Biochemist: What are the two sequences?

Structural biologist: The target is a DUF3892 domain-containing protein from Enterobacteriaceae: MSTYYVYAVHYDSTHSHIEQLKVAQNGCSFIYWSRQEVVNRIYRRTDEFITAVATGNGNYERGALVIIDPVDGIYYLKTVADWTTRDNLGSLPEY

The starting binder is an antibody Fv, numbered sequentially along each chain: VH: EVQLQQSGVELVRAGSSVKMSCKASGYTFTDYDNNWVKQRPGQGLEWIGYNFPEDGTTAYNEKFKGKTTLTVDKSSSTAYMQLRSLTSEDSAVYFCARDLLGEDNKFDYYWGQGTTLTVSS VL: DIQMTQIPSSLSASLGDRVSISCRASQDVYPMLNWYQQKPDGTIKLLIYFAYLLMSGVPSRFSGSGSGTDYSLTISNLEQEDIATYFCQQGLSKEGTFGGGTKLEIK

Predicted starting complex, target first:
């Protein structure tokens, strides 16, 4: 199981759902994955995703575990601290 | 109708290898993961791994990583599992299963009928 | 590895009864928990995913509940066709660990 950190998210045009995520393994280049790709990797249990919380001065610390949440047969992403039903990873930067 | 037809009963000698098959029909084979599950007689279930036919992605439960090889043949819509260095601990029923998630967001899950493997010394 | 403890290992009940089967995980699985039915002929099907969501075609007398580490499968109004072994499975970690199973017999 590989660990990826989530640095930023890209929402759809209505700002309703995460469409893409900016991720990286520790010490590696950024990868831009679709929501569905991240969902599939969590569901398949091959990878785990953890939010990267900016601490300032270009530094980051480990945030929250990203989990999947089914709504009407579709999995969406949230953190363990989220209480909303919408596709949401807390306060991550948007791009 | 979705069907997963598994190959027949296998009786093999310890130390050898076996390759069993799971032929899919009734759906687009390349759109779904193919999972494999082990059940020893009178015991619970163990997840072995999956393969994704579209791109050949394969993942294994660490317990099975040196024991198994999962492959697919897209042209025949067939998934294969090879077990090597067989011991009596490998005697079990092996199931293939189509996973819940697919690219069309439908939640359909289907199991094959199982293949019984008996390893003799 | 996430340990899955399933209780009871077997149970016997009468037609029309309501029974519950317990599944406990060694850590929170964020309701990534499945329930499977294995009929006496060996065939397996998924009944419930994400702890409480019924698969299409599963009778409404089956229900799932729980959160955190504690989950249960409830079967109300037992019917003859419910003779089976039931397994829980965690969907969080790479091992995809199953519970030990519960064999249900109907008198």
């Amino acid at each position: 199981m590989s660990t990826y950190y989530v640095y930023a998210v890209h929402y759809d045009s209505t700002h309703s759902h995460i469409e893409q995520l900016k991720v990286a393994q520790n010490g590696c280049s950024f990868i831009y994955w679709s929501r569905q790709e991240v969902v599939n990797r969590i569901y398949r249990r091959t990878d785990e995703f953890i939010t990267a919380v900016a601490t300032g001065n270009g530094n980051y610390e480990r945030g929250a575990l990203v989990i999947i949440d089914p709504v009407d047969g579709i999995y969406y992403l949230k953190t363990v601290a989220d209480w909303t039903t919408r596709d949401n990873l807390g306060s991550l930067p948007e791009y | 109708e979705v069907q997963l037809q598994q190959s027949g009963v296998e009786l093999v000698r310890a130390g050898s290898s076996v390759k069993m098959s799971c032929k899919a029909s009734g759906y687009t084979f390349t759109d779904y993961d193919n999972n494999w599950v082990k059940q020893r007689p009178g015991q619970g279930l163990e997840w072995i791994g999956y393969n994704f036919p579209e791109d050949g992605t394969t993942a294994y439960n660490e317990k099975f990583k040196g024991k198994t090889t999962l492959t697919v043949d897209k042209s025949s819509s067939t998934a294969y599992m090879q077990l090597r260095s067989l011991t009596s601990e490998d005697s079990a029923v092996y199931f293939c299963a189509r996973d819940l998630l697919g690219e069309d967001n439908k939640f359909d899950y289907y199991w094959g009928q199982g293949t019984t493997l008996t390893v003799s010394s | 590895d996430i340990q899955m403890t399933q209780i009871p290992s077997s149970l016997s009940a009468s037609l029309g009864d309501r029974v519950s089967i317990s599944c406990r995980a060694s850590q929170d699985v964020y309701p990534m928990l499945n329930w499977y039915q294995q009929k006496p002929d060996g065939t397996i099907k998924l009944l419930i995913y994400f702890a409480y969501l019924l698969m299409s075609g599963v009778p409404s007398r089956f229900s799932g509940s729980g959160s955190g580490t504690d989950y249960s499968l409830t079967i109300s109004n037992l019917e003859q066709e419910d003779i089976a072994t039931y397994f829980c499975q965690q969907g969080l970690s790479k091992e995809g660990t199953f519970g030990g199973g519960t064999k249900l017999e109907i008198k």

Biochemist: And the site?

Structural biologist: It includes the target's helical Gln36, Tyr43 and Arg44, loop residues Arg45, Thr46, Leu65 and Val80, and strand residues Ile67, Ile68, Pro70 and Tyr75. Every structure and binding effect here is computed, not measured. Each round is compared with the incumbent, the best design so far.

Biochemist: VH Leu101, in CDR-H3, rests against target Tyr43 and Tyr75. True or false: VH L101A would favor binding.

Structural biologist: False; predicted binding is about unchanged. Alanine makes no steady contact, so the leucine's packing seems dispensable.

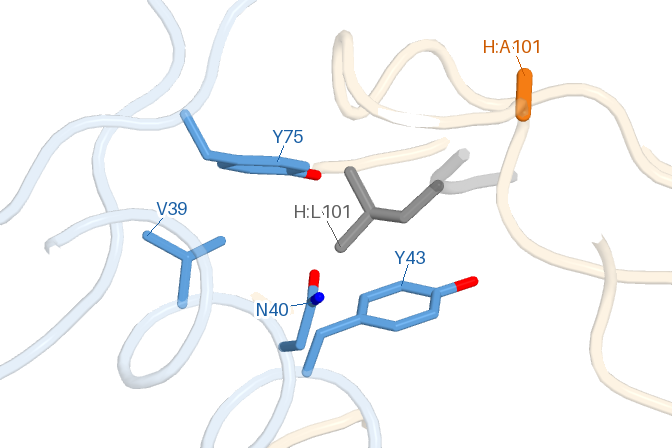
VH L101A near target Tyr43 and Tyr75, with the old side chain gray, the new one orange and target residues blue. In every panel, a dashed line is a polar contact in that particular model; the description keeps to bonds found in a majority of the models.

Biochemist: VH Asp55, in CDR-H2, has no lasting target contact. How would you describe the impact of VH D55E?

Structural biologist: Positive, the model predicts, and this becomes the incumbent. Glutamate's extra methylene probably supplies the reach for its new salt bridge to target Arg44, despite the like charge of target Glu37 nearby. VH Phe52 also takes over from VH Tyr50 against target Thr46.

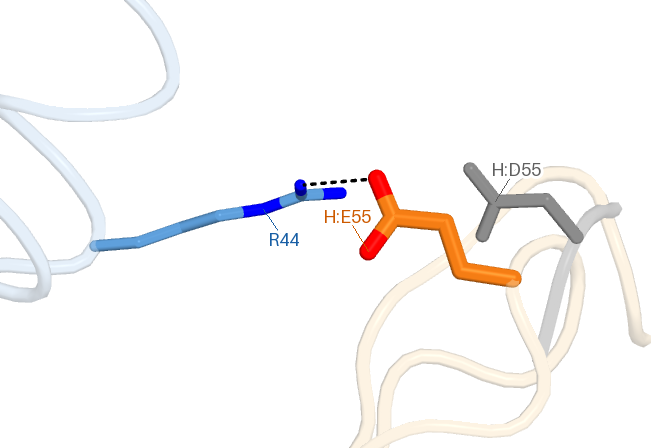
VH D55E beside target Arg44.

Biochemist: VL Met32, in CDR-L1, contacts target Ile68. Evaluate VL M32Y: better binder, worse or equivalent?

Structural biologist: A far worse binder, by prediction, with no reliable pose. A rigid ring may not fit where flexible methionine does.

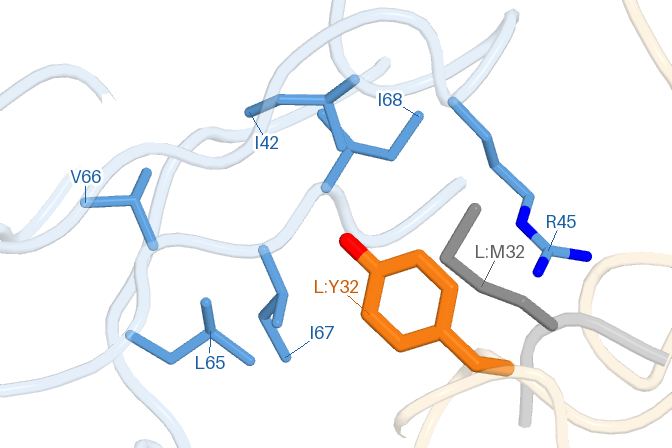
VL M32Y near target Ile67 and Ile68.

Biochemist: VH Asp99, in CDR-H3, hydrogen-bonds to and packs against target Tyr43. Would VH D99V compromise the hold?

Structural biologist: Yes, severely, in the model. The Fv docks differently, with Val99 against target Phe30 and making a backbone hydrogen bond to target Ser29. Valine's side chain cannot hydrogen-bond, so an anchor is probably lost.

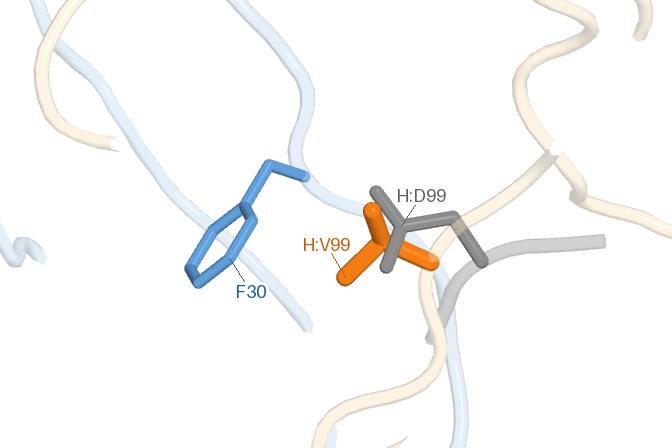
VH D99V by target Phe30, with the old binder laid onto the new pose.

Biochemist: Back to VH Leu101, against target Tyr43 and Tyr75. True or false: VH L101I would favor binding.

Structural biologist: False; binding is expected to stay much the same. Isoleucine keeps Tyr43 and loses Tyr75, again suggesting a tolerant position.

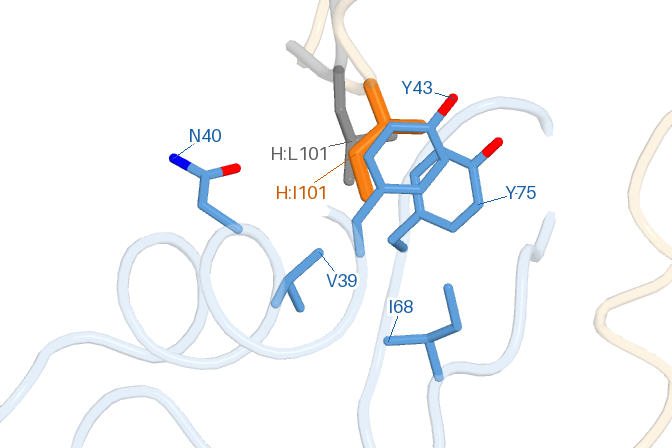
VH L101I near target Tyr43 and Tyr75.

Biochemist: VL Phe50, in CDR-L2, lies against target Ile68, Pro70 and Tyr75. What impact would VL F50L have?

Structural biologist: Strongly negative, as computed, and no convincing pose emerges. Leucine is hydrophobic too, but this docking may need a broad, flat ring.

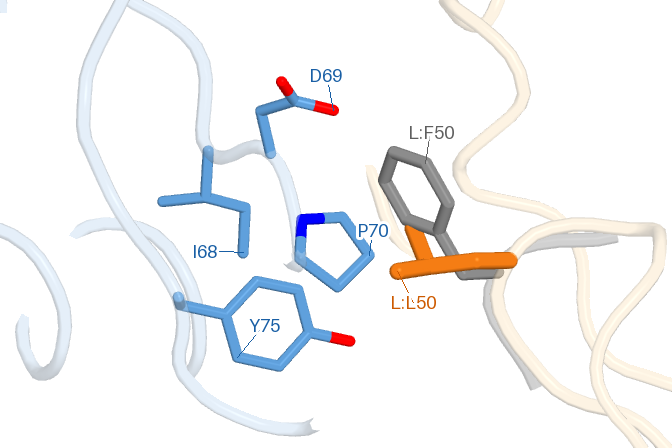
VL F50L near target Ile68, Pro70 and Tyr75, with the variant laid onto the earlier design's pose.

Biochemist: VH Gly102, in CDR-H3, grazes target Gln36, while VL Tyr30, in CDR-L1, covers target Leu65, Ile67 and Val80. Is VH G102S + VL Y30Q better, worse or equivalent?

Structural biologist: Predicted to be much worse, without a dependable pose. Glutamine is a poor match for three aliphatic residues, so I suspect the tyrosine's loss, but the swaps cannot be separated.

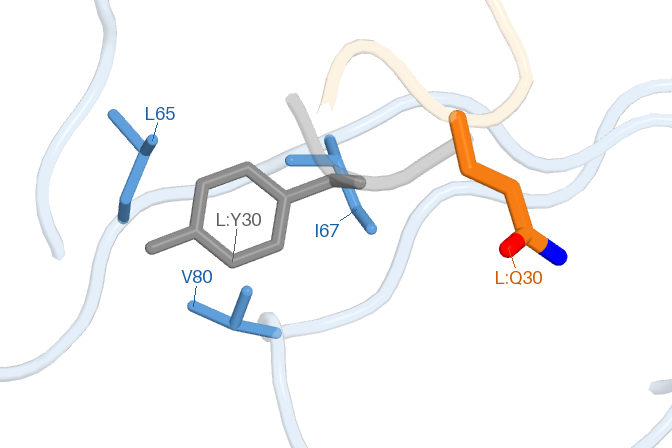
VL Y30Q near target Leu65, Ile67 and Val80.

Biochemist: VH Glu103, in CDR-H3, contacts target Gln36, and VL Ser93, in CDR-L3, makes a backbone hydrogen bond to target Arg45. Would VH E103K + VL S93A loosen the hold?

Structural biologist: Unlikely; the modelled hold is about the same. Lys103 finds no steady partner, while Ala93 keeps the bond, which presumably needs no serine hydroxyl.

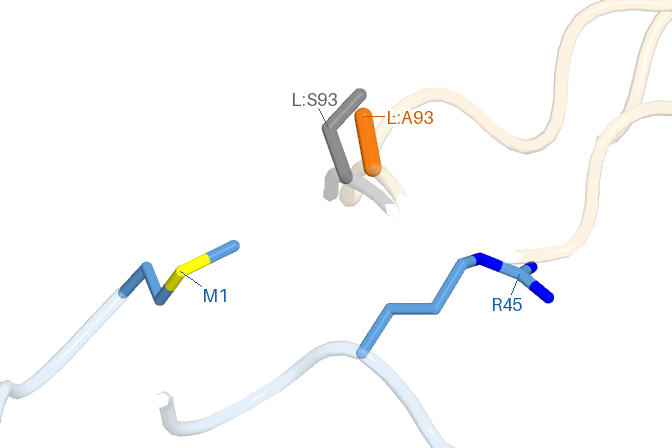
VL S93A near target Met1 and Arg45.

Biochemist: VH Asp33, in CDR-H1, forms a salt bridge with target Arg44. True or false: VH D33Q would favor binding.

Structural biologist: False; the prediction hardly moves. Gln33 merely packs against Arg44, and the CDR-H2 rings shuffle contacts. VH Glu55 gains a salt bridge to target Arg41 and VL Lys94 a backbone hydrogen bond to target Arg45, which may compensate.

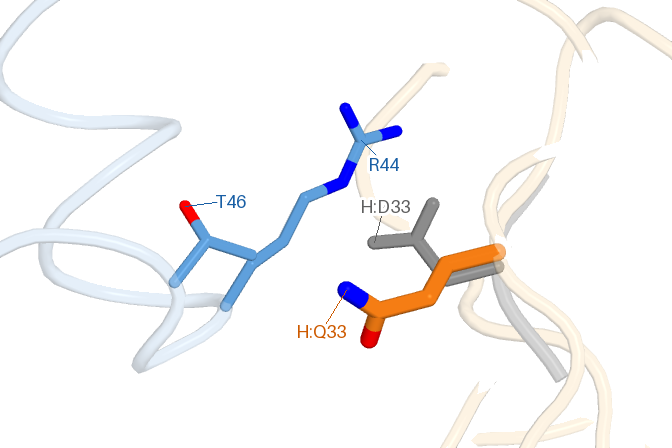
VH D33Q near target Arg44 and Thr46, with the old binder laid onto the new pose.

Biochemist: Again VL Phe50, on target Ile68, Pro70 and Tyr75. How would you describe the impact of VL F50N?

Structural biologist: Negligible for predicted binding, but the pose changes. Asn50 touches target Gly58 and hydrogen-bonds to its backbone. That looks like an alternative docking, so it doesn't show that the original one tolerates losing the ring.

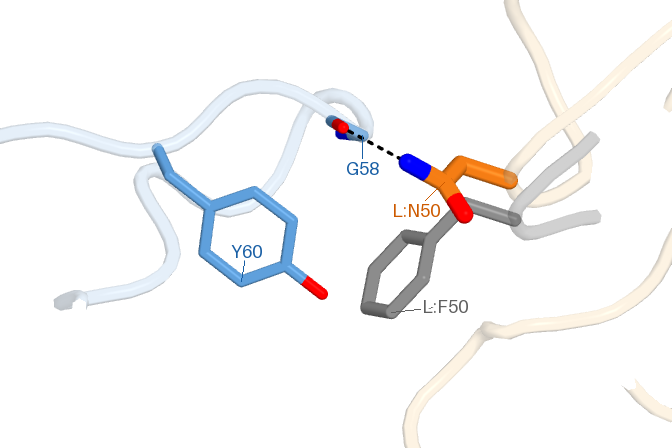
VL F50N near target Gly58 and Tyr60, with the old binder laid onto the new pose.

Biochemist: VL Leu53, in CDR-L2, leans on target Pro70. Evaluate VL L53I.

Structural biologist: Equivalent, in the model. Isoleucine still meets Pro70, which apparently accepts either aliphatic shape.

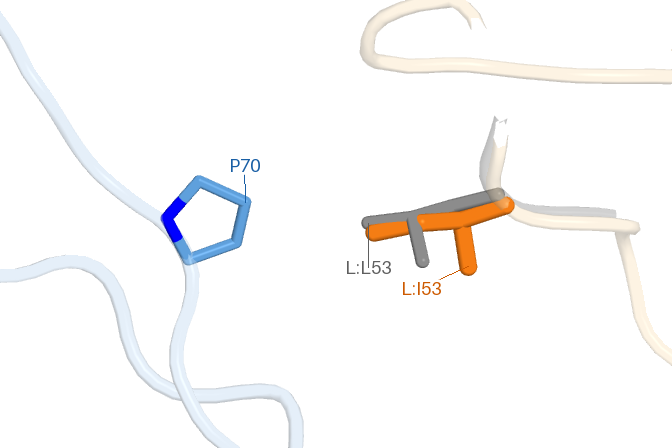
VL L53I beside target Pro70.

Biochemist: VH Asp104, in CDR-H3, has no steady partner, and VL Phe50 has target Ile68, Pro70 and Tyr75. Would VH D104N + VL F50R compromise the hold?

Structural biologist: Yes, the predicted hold weakens. In a changed pose, Arg50 bonds to the backbone of target Gly58 and packs against it and target Tyr60, while Asn104 stays unengaged. Neither swap is isolated, though no replacement for Phe50 has preserved the original docking.

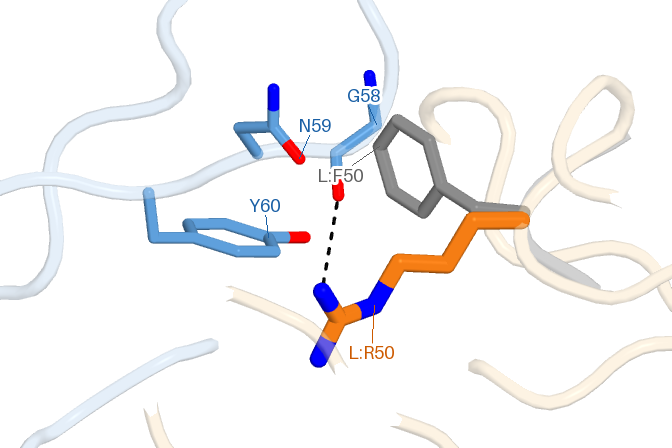
VL F50R near target Gly58, Asn59 and Tyr60, with the old binder laid onto the new pose.

Biochemist: VH Leu101 touches target Tyr43 and Tyr75, which VL Phe50 also meets alongside Ile68 and Pro70. True or false: VH L101S + VL F50L would favor binding.

Structural biologist: False; it is predicted to disfavor binding heavily, leaving no trustworthy pose. VL F50L does that alone, so we learn little about the serine.

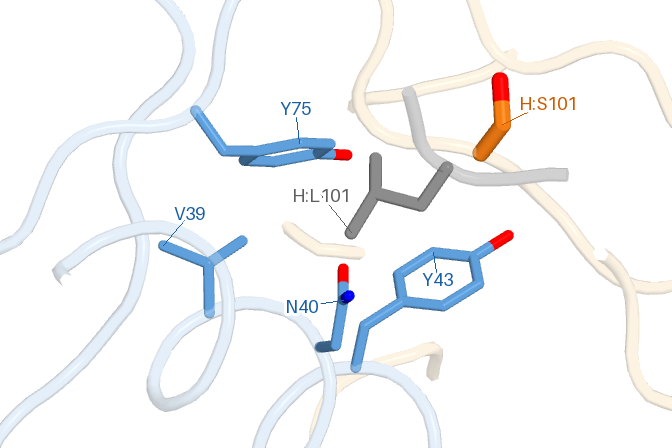
VH L101S near target Tyr43 and Tyr75, with the variant laid onto the earlier design's pose.

Biochemist: VH Gly102 only brushes target Gln36. What is the impact of VH G102L?

Structural biologist: Positive, by prediction, giving a new incumbent that also keeps VH Glu55. Leu102 packs against target Val39, Tyr43, Ile68 and Tyr75 and makes a backbone hydrogen bond to Gln36. It probably fills a hydrophobic hollow that glycine leaves empty. VH Asp104 gains a salt bridge to target Arg35, and VH Leu101 trades Tyr75 for target Arg44.

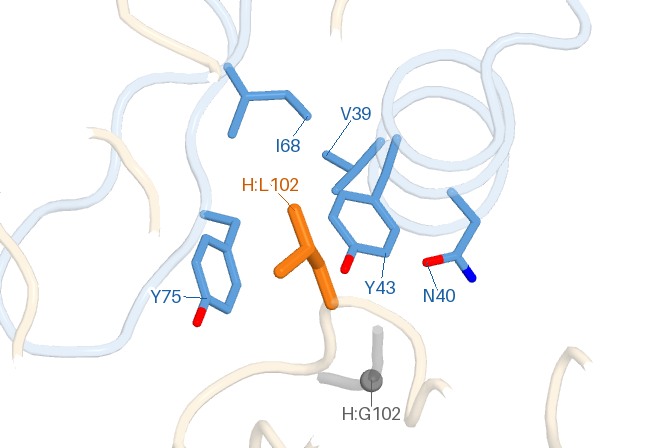
VH G102L among target Val39, Tyr43, Ile68 and Tyr75, with the old binder laid onto the new pose.

Biochemist: With VH Leu102 seated among those residues, is VH L102N better, worse or equivalent?

Structural biologist: Worse, as modelled. Asparagine only skims target Tyr75, and VH Asp104 loses its contacts with target Arg35, Ile74 and Tyr75. Asparagine is near leucine in size but polar, so the hollow seems to reward hydrophobicity.

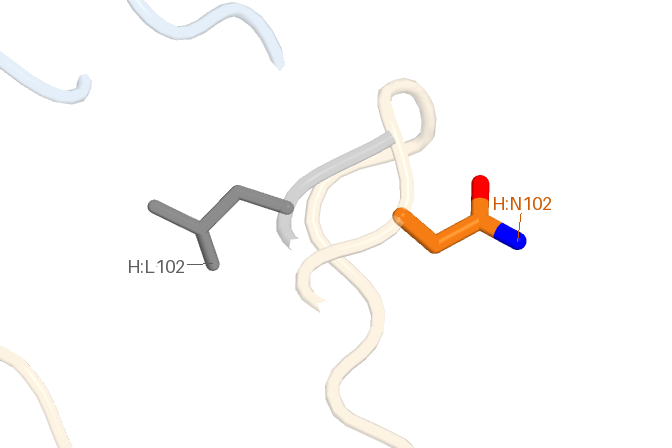
VH L102N, with the old binder laid onto the new pose and no target residue close enough to draw.

Biochemist: VL Tyr30 covers target Leu65, Ile67 and Val80, and VL Gly91, in CDR-L3, grazes target Tyr43 and Arg45. Would VL Y30R + G91S compromise the hold?

Structural biologist: Yes, drastically, the model says, and no credible pose remains. Arginine would bring charge to a greasy patch, and serine may crowd the space at 91. Either could be responsible.

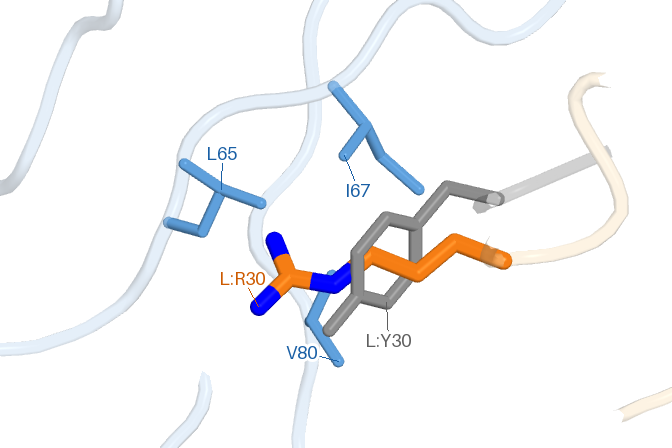
VL Y30R near target Leu65, Ile67 and Val80, with the variant laid onto the earlier design's pose.

Biochemist: VL Tyr52, in CDR-L2, makes glancing contact with target Pro70. True or false: VL Y52S would favor binding.

Structural biologist: False; it is expected to disfavor binding. Serine has no steady contact, but losing so faint a touch hardly explains the drop.

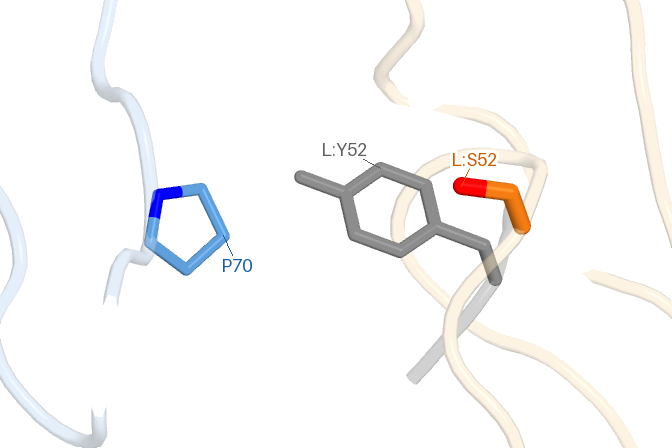
VL Y52S near target Pro70.

Biochemist: VH Tyr50, in CDR-H2, packs against target Arg44 and Thr46 and hydrogen-bonds to the Arg44 backbone. VL Lys94, in CDR-L3, skims target Met1 and Arg45. What is the impact of VH Y50F + VL K94Q?

Structural biologist: Positive, the prediction says, so both swaps join the incumbent. VH Phe50 keeps the packing without the hydrogen bond, and Gln94 touches as lightly as lysine. VL Phe50 regains target Tyr75, while VH Leu102 loses target Ile68, and VH Asp33 and Leu101 stop packing on Arg44. Removing a positive charge near Arg45 may help, but neither swap can be credited alone.

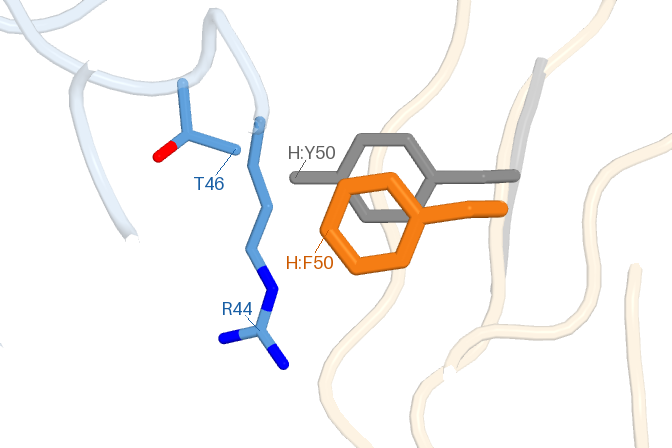
VH Y50F beside target Arg44 and Thr46.

Biochemist: Which design is best overall?

Structural biologist: The one carrying VH Y50F + D55E + G102L and VL K94Q. It is predicted to bind far better than the start, with moderate confidence in the interface: VH: EVQLQQSGVELVRAGSSVKMSCKASGYTFTDYDNNWVKQRPGQGLEWIGFNFPEEGTTAYNEKFKGKTTLTVDKSSSTAYMQLRSLTSEDSAVYFCARDLLLEDNKFDYYWGQGTTLTVSS VL: DIQMTQIPSSLSASLGDRVSISCRASQDVYPMLNWYQQKPDGTIKLLIYFAYLLMSGVPSRFSGSGSGTDYSLTISNLEQEDIATYFCQQGLSQEGTFGGGTKLEIK

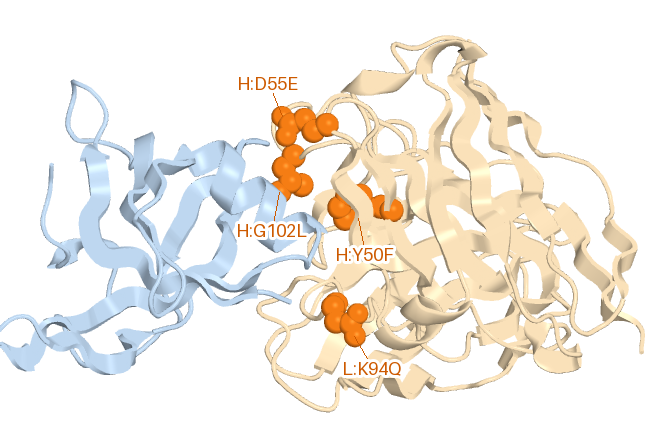
The final complex, target pale blue and binder pale orange, with side chains that differ from the start as orange spheres.

Biochemist: So what does this target want from a binder?

Structural biologist: The predictions favor hydrophobic cover for its strand residues and their neighbors: VL Tyr30 over target Leu65, Ile67 and Val80, flexible VL Met32 on Ile68, aromatic VL Phe50 on Ile68, Pro70 and Tyr75, and an aliphatic VL 53 on Pro70.

On the helical side, they favor VH Asp99 hydrogen-bonding to target Tyr43, with rings and acids around target Arg44: VH Phe50, Phe52 and Asp33, though glutamine serves at 33. Target Arg45 meets VH Trp47 and the VL 93 backbone. Longer acidic reach at VH 55 and leucine at VH 102 each bring a predicted gain, although neither is among the final model's main contacts. VH 101 accepts alanine or isoleucine.

The predictions argue against a bulky ring at VL 32, valine at VH 99, asparagine at VH 102, and giving up the ring at VL 50 or 52. Polar replacements for VL Tyr30 look risky too, though they appear only in paired swaps.